# Fitting a nanobody to a Microbacterium DUF2470 protein

The site on this DUF2470 domain-containing protein from Microbacterium posed a mixed chemical problem. Small aliphatic side chains and exposed strand backbone lay between acidic loops and partly charged helices, so a binder had to cover nonpolar surface while accommodating the polar groups around it.

Target sequence: MKRVTYDDATYLIAADAAEALSEYARVLAHAGSADAVTLRCLSSDGDAVQATFLLHAHTPLLVEPTSCELDAPDNGDAIGELRDRIDRMQHPASRGNEQP

Starting nanobody: QVQLVESGGGLVQAGGSLRLSCAASGYTSSLEVMGWYRQAPGKERELVAGILIKRGSTYYADSVKGRFTISRDNAKNTVYLQMNSLKPEDTAVYYCAALDASTVFFAYWGQGTQVTVSS

The two are predicted to dock like this:
């Protein structure tokens, strides 16, 4: 897992989910955009929780490697959605008909 | 299920003010984020302000910082966008949006309210 510090809170997140989150935050910051995303995490107390991240250029987000191999909550669907959004932002032509 | 209803849009002169309201109803206890998007003709929708329901942290797009304020009334499940020093560039349809614990991204959207700022 990786350690994610968001604002003044710390979470443990599956490494692939933490990496996708970090890349999305970087892509949003570069584009001058923002979004919110919910991931399944372990809290600092080891409880299974959902954490919602409001991502933008000034997001206080720090991702650190750990040697922790604890069972991370599954984020497979969220990772797919994150990667799709990253791809769409890096290839704007594919976003032409997006609406609410 | 969450339903969002916006109000408070209209026509205003440059330099003027408007206050948008977004009332949430339904299963509102699980809401995590509420925010305001806007979309001008021919432009992509952008998030202009957001608020984390539990933490109270706020976000503002650079184009509106210092002019717009997002706030929430917990008792009414209502989010407001106070829009001051309005510019013609703020002309857009404004959408309320929400994310709850059951979704990864913003999943609930209002129908939009028009804001028009005349020069």
């Amino acid at each position: 897992m990786k350690r994610v510090t968001y604002d003044d809170a710390t979470y443990l997140i599956a490494a692939d989910a933490a990496e996708a989150l970090s890349e999305y935050a970087r892509v949003l910051a570069h584009a001058g955009s923002a979004d919110a995303v919910t991931l399944r995490c372990l809290s600092s107390d080891g409880d299974a929780v959902q954490a919602t991240f409001l991502l933008h250029a000034h997001t206080p987000l720090l991702v650190e490697p750990t040697s922790c191999e604890l069972d991370a909550p599954d984020n497979g669907d969220a990772i797919g959605e994150l990667r799709d959004r990253i791809d769409r932002m890096q290839h704007p032509a594919s976003r032409g008909n997006e609406q609410p | 299920q969450v339903q969002l209803v916006e109000s408070g849009g209209g026509l205003v002169q440059a330099g003027g003010s408007l206050r948008l309201s977004c009332a949430a109803s339904g299963y509102t206890s699980s809401l995590e984020v509420m925010g305001w998007y806007r979309q001008a003709p021919g432009k992509e929708r952008e998030l202009v302000a957001g608020i984390l329901i539990k933490r109270g942290s706020t976000y503002y797009a650079d184009s509106v910082k210092g002019r717009f304020t997002i706030s929430r009334d917990n008792a009414k499940n209502t989010v407001y966008l106070q829009m001051n020093s309005l510019k013609p560039e703020d002309t857009a349809v404004y959408y309320c949006a929400a994310l709850d614990a059951s979704t990864v991204f913003f999943a609930y959207w209002g129908q939009g309210t028009q804001v028009t700022v005349s020069s």

All structures and outcomes here came from computational prediction, and real binding may differ. Residues are numbered sequentially along each chain, without an antibody numbering scheme. Each design altered the nanobody and was compared with the parent sequence, the best one up to that point.

## 1. G50R/Y59L

The G50R/Y59L variant's predicted engagement with the target faded sharply, and no reliable pose emerged. In the parent's CDR2, Gly50 had grazed target Leu54, while Tyr59 lay against target Ala34, Leu54 and His56. Arginine may have crowded this patch, or leucine may have covered too little of it.

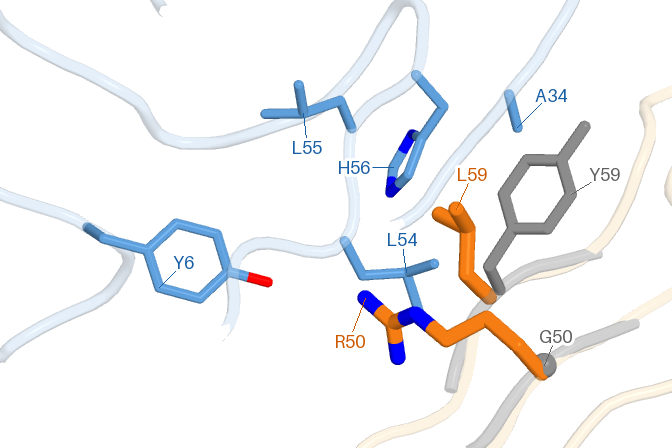
G50R/Y59L laid onto the parent's pose near target Ala34, Leu54 and His56, with old side chains gray, new ones orange and target residues blue. Only one of the repeated predictions is pictured each time, with dashes for its possible hydrogen bonds; a bond that most other predictions lack is treated as absent in the text.

## 2. E32R/V104T

The E32R/V104T variant was predicted to bind the target better. In CDR1, Glu32 had rested on target Thr52, whereas the longer Arg32 hydrogen-bonded to target Gln50, including its backbone. In CDR3, Thr104 preserved valine's backbone hydrogen bond with target Thr38 and its contact with Ala78, although binder Phe105 lost touch with target Asp35. Arginine's hydrogen bonding was a plausible, unisolated source of the gain. This design became the parent sequence.

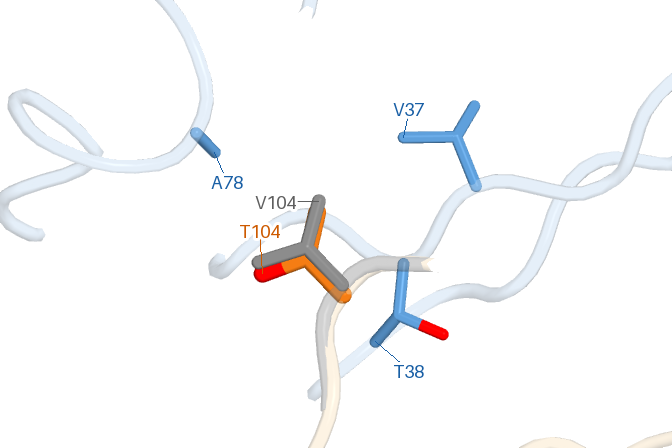
V104T beside target Val37, Thr38 and Ala78.

## 3. Y59N/A101L

With Y59N/A101L, the binder's modelled hold loosened greatly, leaving its placement uncertain. Asparagine replaced the ring over target Ala34, Leu54 and His56 with a short polar group. Leucine added bulk in CDR3, where the Ala101 backbone had hydrogen-bonded to target Gln50. Either could have been responsible.

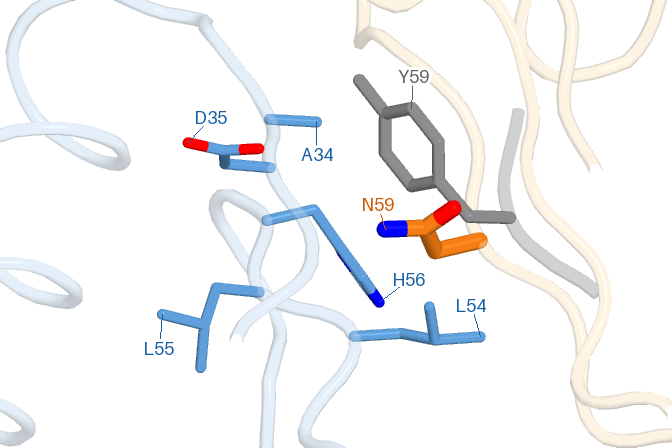
Y59N near target Ala34, Leu54 and His56.

## 4. R55K/F105E

Computed engagement fell steeply for R55K/F105E, which could not be positioned confidently. Binder Arg55 had only brushed target Asp7, Ala9 and Tyr11 in this parent, and lysine kept its charge. Binder Phe105 had nestled among target Val37, Glu81, Leu82 and Arg85, so placing a carboxylate against that largely nonpolar lining seemed the likelier problem.

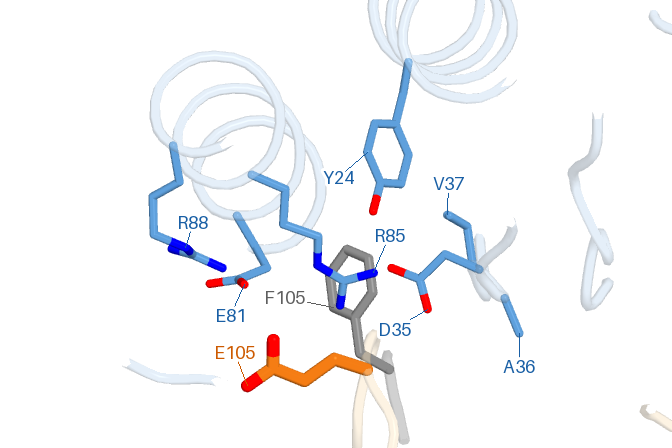
F105E near target Val37, Glu81 and Arg85.

## 5. F105M/F106A

The F105M/F106A variant was expected to bind far worse and had no dependable pose. Methionine kept binder position 105 hydrophobic but lacked a flat, rigid face for the pocket around target Val37 and Leu82. Alanine removed the neighboring ring that had touched target Ala36.

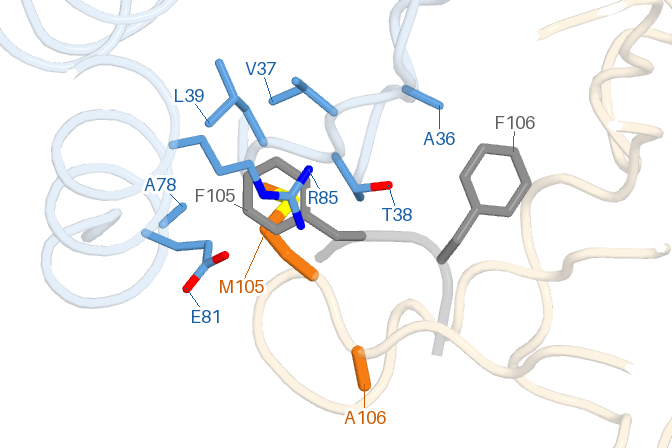
F105M/F106A near target Ala36, Val37, Glu81 and Arg85.

## 6. F105P/F106A

With F105P/F106A, the predicted hold weakened drastically, and the complex was poorly defined. The rings against target Ala36 and the Val37 pocket were again removed. Proline also constrains the backbone, which may have disturbed the adjacent hydrogen bond from binder Thr104 to target Thr38.

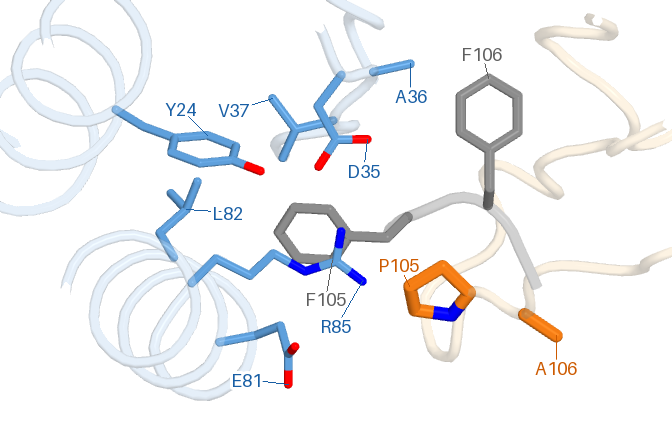
F105P/F106A laid onto the parent's pose near target Ala36, Val37 and Leu82.

## 7. Y59N/T104Y

The Y59N/T104Y variant's modelled engagement dropped severely, with no trustworthy binding orientation. Asparagine again removed the aromatic cover over target Leu54 and His56. Tyrosine may also have been too large where compact Thr104 had fitted beside target Thr38 and Ala78.

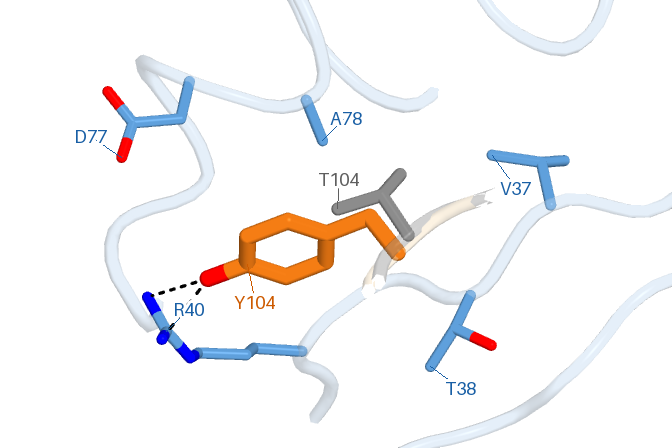
T104Y near target Thr38, Asp77 and Ala78.

## 8. L31I/I51T

The L31I/I51T variant was predicted to bind more tightly. Neither position 31 in CDR1 nor 51 in CDR2 touched the target consistently, before or after, so contacts did not explain the gain. An effect on loop shape was conceivable. Both substitutions joined the parent sequence.

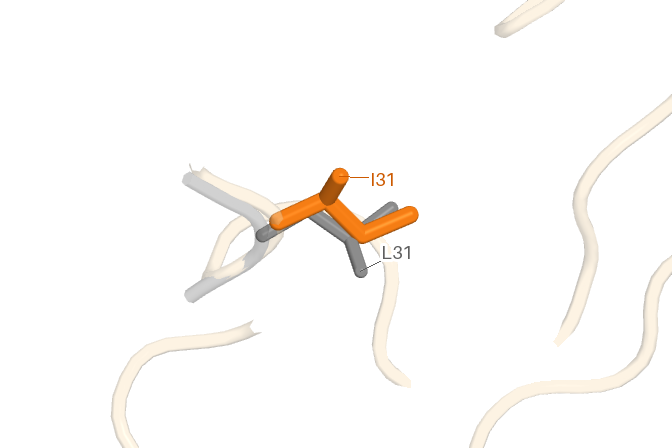
L31I, with no target residue close enough to draw.

## 9. Y59W/L99G

With Y59W/L99G, the computed hold tightened. Binder Trp59 retained tyrosine's contacts with target Ala34, Leu54 and His56 and also reached Ser33. In CDR3, Gly99 gave up leucine's contact with target Ala36. Binder Arg32 settled against target Thr52, keeping only its backbone-directed hydrogen bond to Gln50. The broader indole plausibly helped, although glycine's contribution could not be separated. Both substitutions were carried forward.

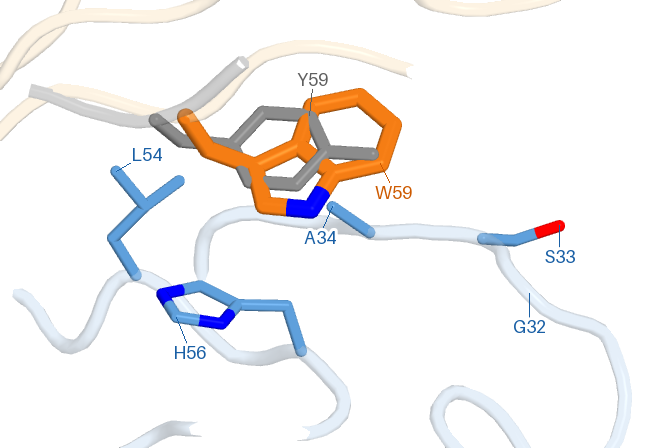
Y59W beside target Ser33, Ala34, Leu54 and His56.

## 10. T58D/W59S

The T58D/W59S variant's predicted engagement faded markedly. Of tryptophan's target partners, serine kept only Leu54, which Asp58 no longer grazed as Thr58 had. Other contacts were lost too, including the salt bridge from binder Arg55 to target Asp8. Framework Tyr37 and Glu44 gained polar links to target Asp35 and Arg95, respectively, but these apparently could not compensate.

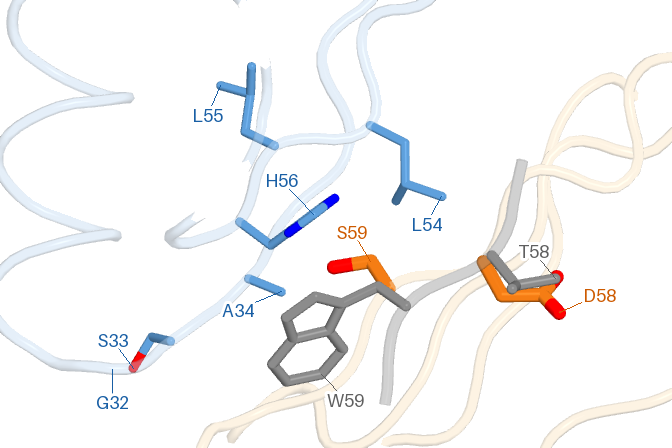
T58D/W59S near target Ser33, Ala34, Leu54 and His56.

## 11. R32H/L52P

The R32H/L52P variant was predicted to bind much worse. The shorter His32 lost arginine's hydrogen bond to the target Gln50 backbone. In CDR2, Leu52 had contacted target Tyr6, Thr52 and Leu54, but proline merely skimmed Leu54. Binder Arg55 also lost its salt bridges to target Asp7 and Asp8, suggesting a displaced loop. New polar contacts, including binder Ser57 to target Asp7, did not rescue the design.

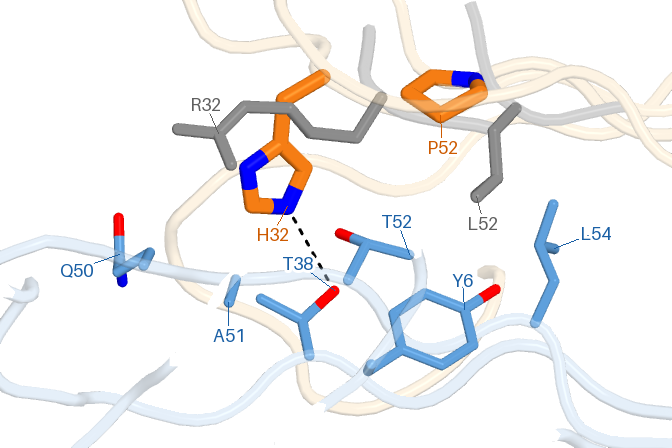
R32H/L52P near target Tyr6, Gln50, Thr52 and Leu54.

## 12. V33T/G50F

With V33T/G50F, the expected hold loosened substantially, and no convincing pose remained. Threonine introduced a hydroxyl where binder Val33 had met target Ala36 and Thr52. Phenylalanine, like arginine earlier, may have overfilled the space between binder position 50 and target Leu54.

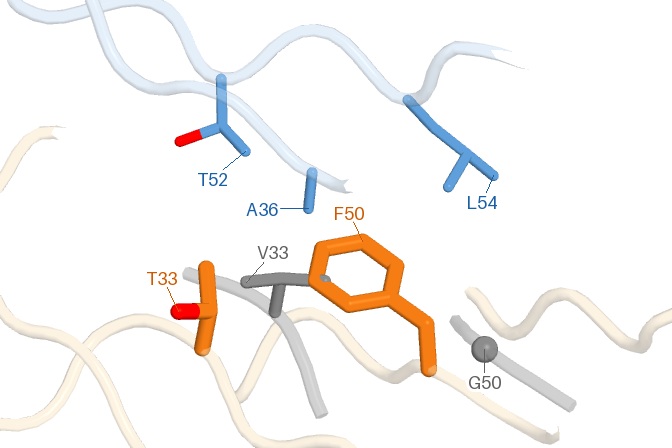
V33T/G50F near target Ala36, Thr52 and Leu54.

## 13. G50V/F105E

Computed engagement declined sharply for G50V/F105E, whose placement was unresolved. Valine added branching near target Leu54, while glutamate again replaced the ring lodged by target Val37 and Leu82. Because F105E had already accompanied a large loss, this said little about valine itself.

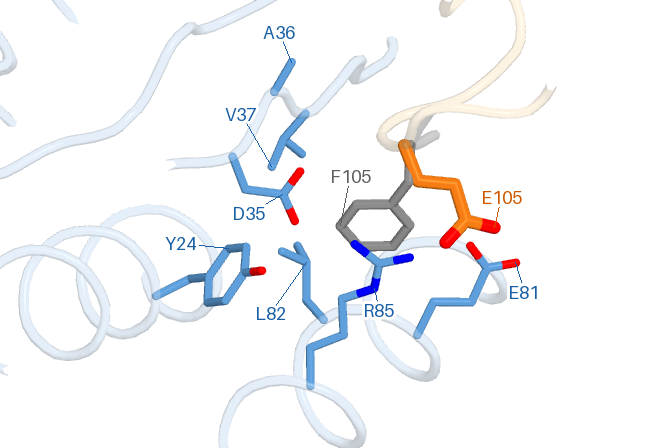
F105E laid onto the parent's pose near target Val37, Glu81, Leu82 and Arg85.

## 14. R32Y/T103I

The R32Y/T103I variant was expected to bind far less well, with no credible pose. Tyrosine lacked the flexible guanidinium-tipped chain that had lain along target Thr52 and reached the Gln50 backbone. Isoleucine removed a hydroxyl from CDR3, where Thr103 had only glanced off target Thr38.

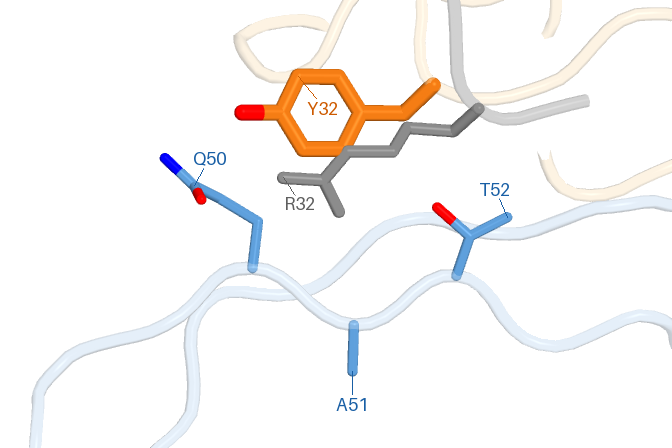
R32Y near target Gln50, Ala51 and Thr52.

## 15. R32G/T104I

With R32G/T104I, the modelled hold slackened greatly. Binder Gly32 lost the hydrogen bond to target Gln50 and scarcely reached Thr52, while binder Trp59 slipped from target Ser33. Binder Ile104 kept its links to target Thr38 and Ala78 and added contact with Asp77. With that part of the interface preserved, losing arginine appeared the likelier cause.

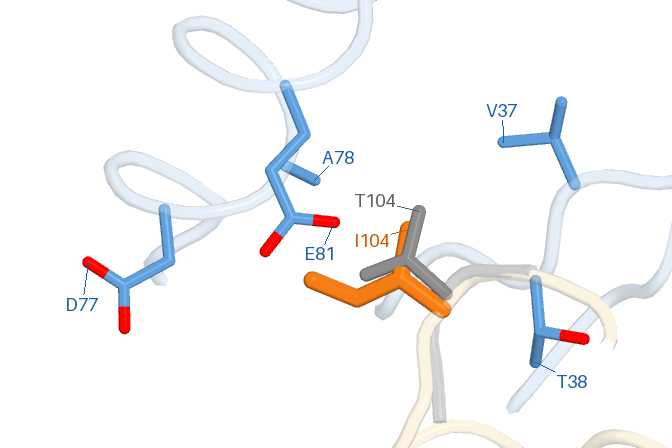
T104I beside target Thr38, Asp77 and Ala78.

## 16. T103R/F105I

The T103R/F105I variant's predicted engagement fell heavily, and its orientation was uncertain. Arginine brought length and charge to a position that had hardly met target Thr38. Isoleucine, though hydrophobic, may have been too short and branched to replace phenylalanine between target Val37 and the helix bearing Leu82.

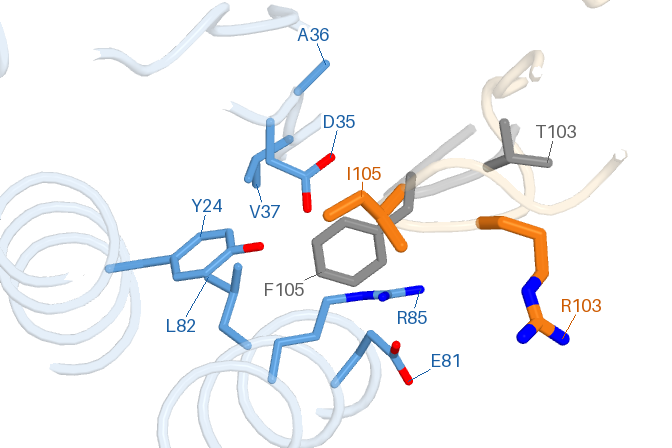
T103R/F105I near target Val37, Glu81, Leu82 and Arg85.

## 17. T103W/F105S

The T103W/F105S variant was predicted to bind much more weakly and yielded no reliable complex. Serine presumably left the pocket by target Val37 and Leu82 unfilled. A tryptophan at binder position 103, previously marginal to target Thr38, was apparently no replacement.

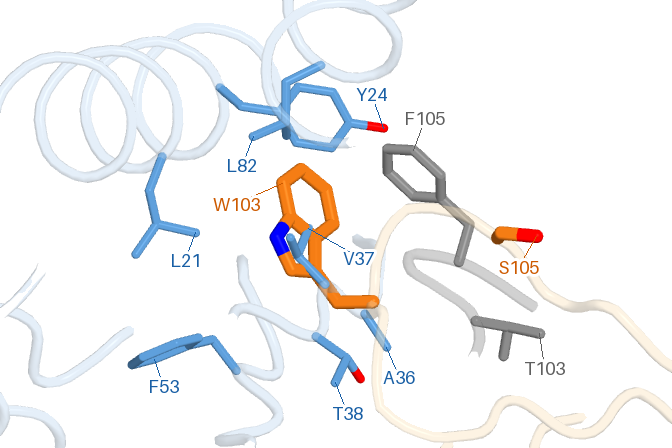
T103W/F105S laid onto the parent's pose near target Val37, Thr38 and Leu82.

## What the predictions favored

Design 9 was the best overall, combining L31I, E32R, I51T, Y59W, L99G and V104T. It had a confidently modelled interface and was predicted to bind far better than the starting nanobody.

Final nanobody: QVQLVESGGGLVQAGGSLRLSCAASGYTSSIRVMGWYRQAPGKERELVAGTLIKRGSTWYADSVKGRFTISRDNAKNTVYLQMNSLKPEDTAVYYCAAGDASTTFFAYWGQGTQVTVSS

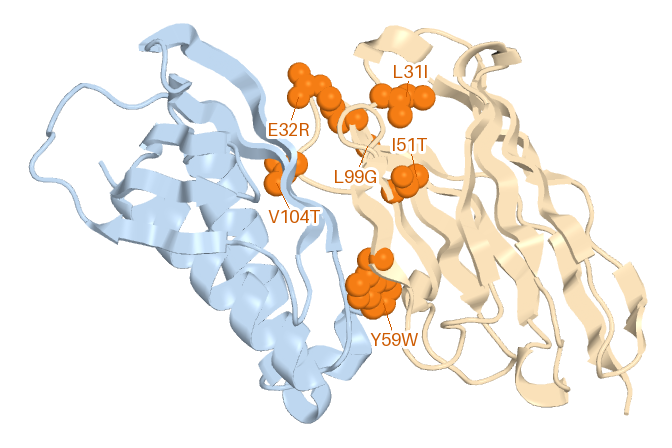
The final complex, with the target pale blue, the binder pale orange and side chains differing from the start as orange spheres.

Because substitutions came in pairs, individual preferences remained inferences. The predictions favored aromatic binder residues at separate patches: Phe105 among target Val37, Glu81, Leu82 and Arg85, and a broad ring, Trp59 in the best design, across target Ser33, Ala34, Leu54 and His56. Binder Val33, Leu47, Leu52 and Phe106 supplied nonpolar cover around target Tyr6, Ala34, Ala36, Thr52 and Leu54.

The favored polar contacts joined binder Arg32 to the target Gln50 backbone, binder Arg55 to target Asp7 and Asp8, and the backbone of a compact residue 104 to target Thr38. The models argued against nonaromatic residues at binder position 59, replacing Phe105 or Arg32 and, more tentatively, enlarging Gly50 or putting proline at position 52.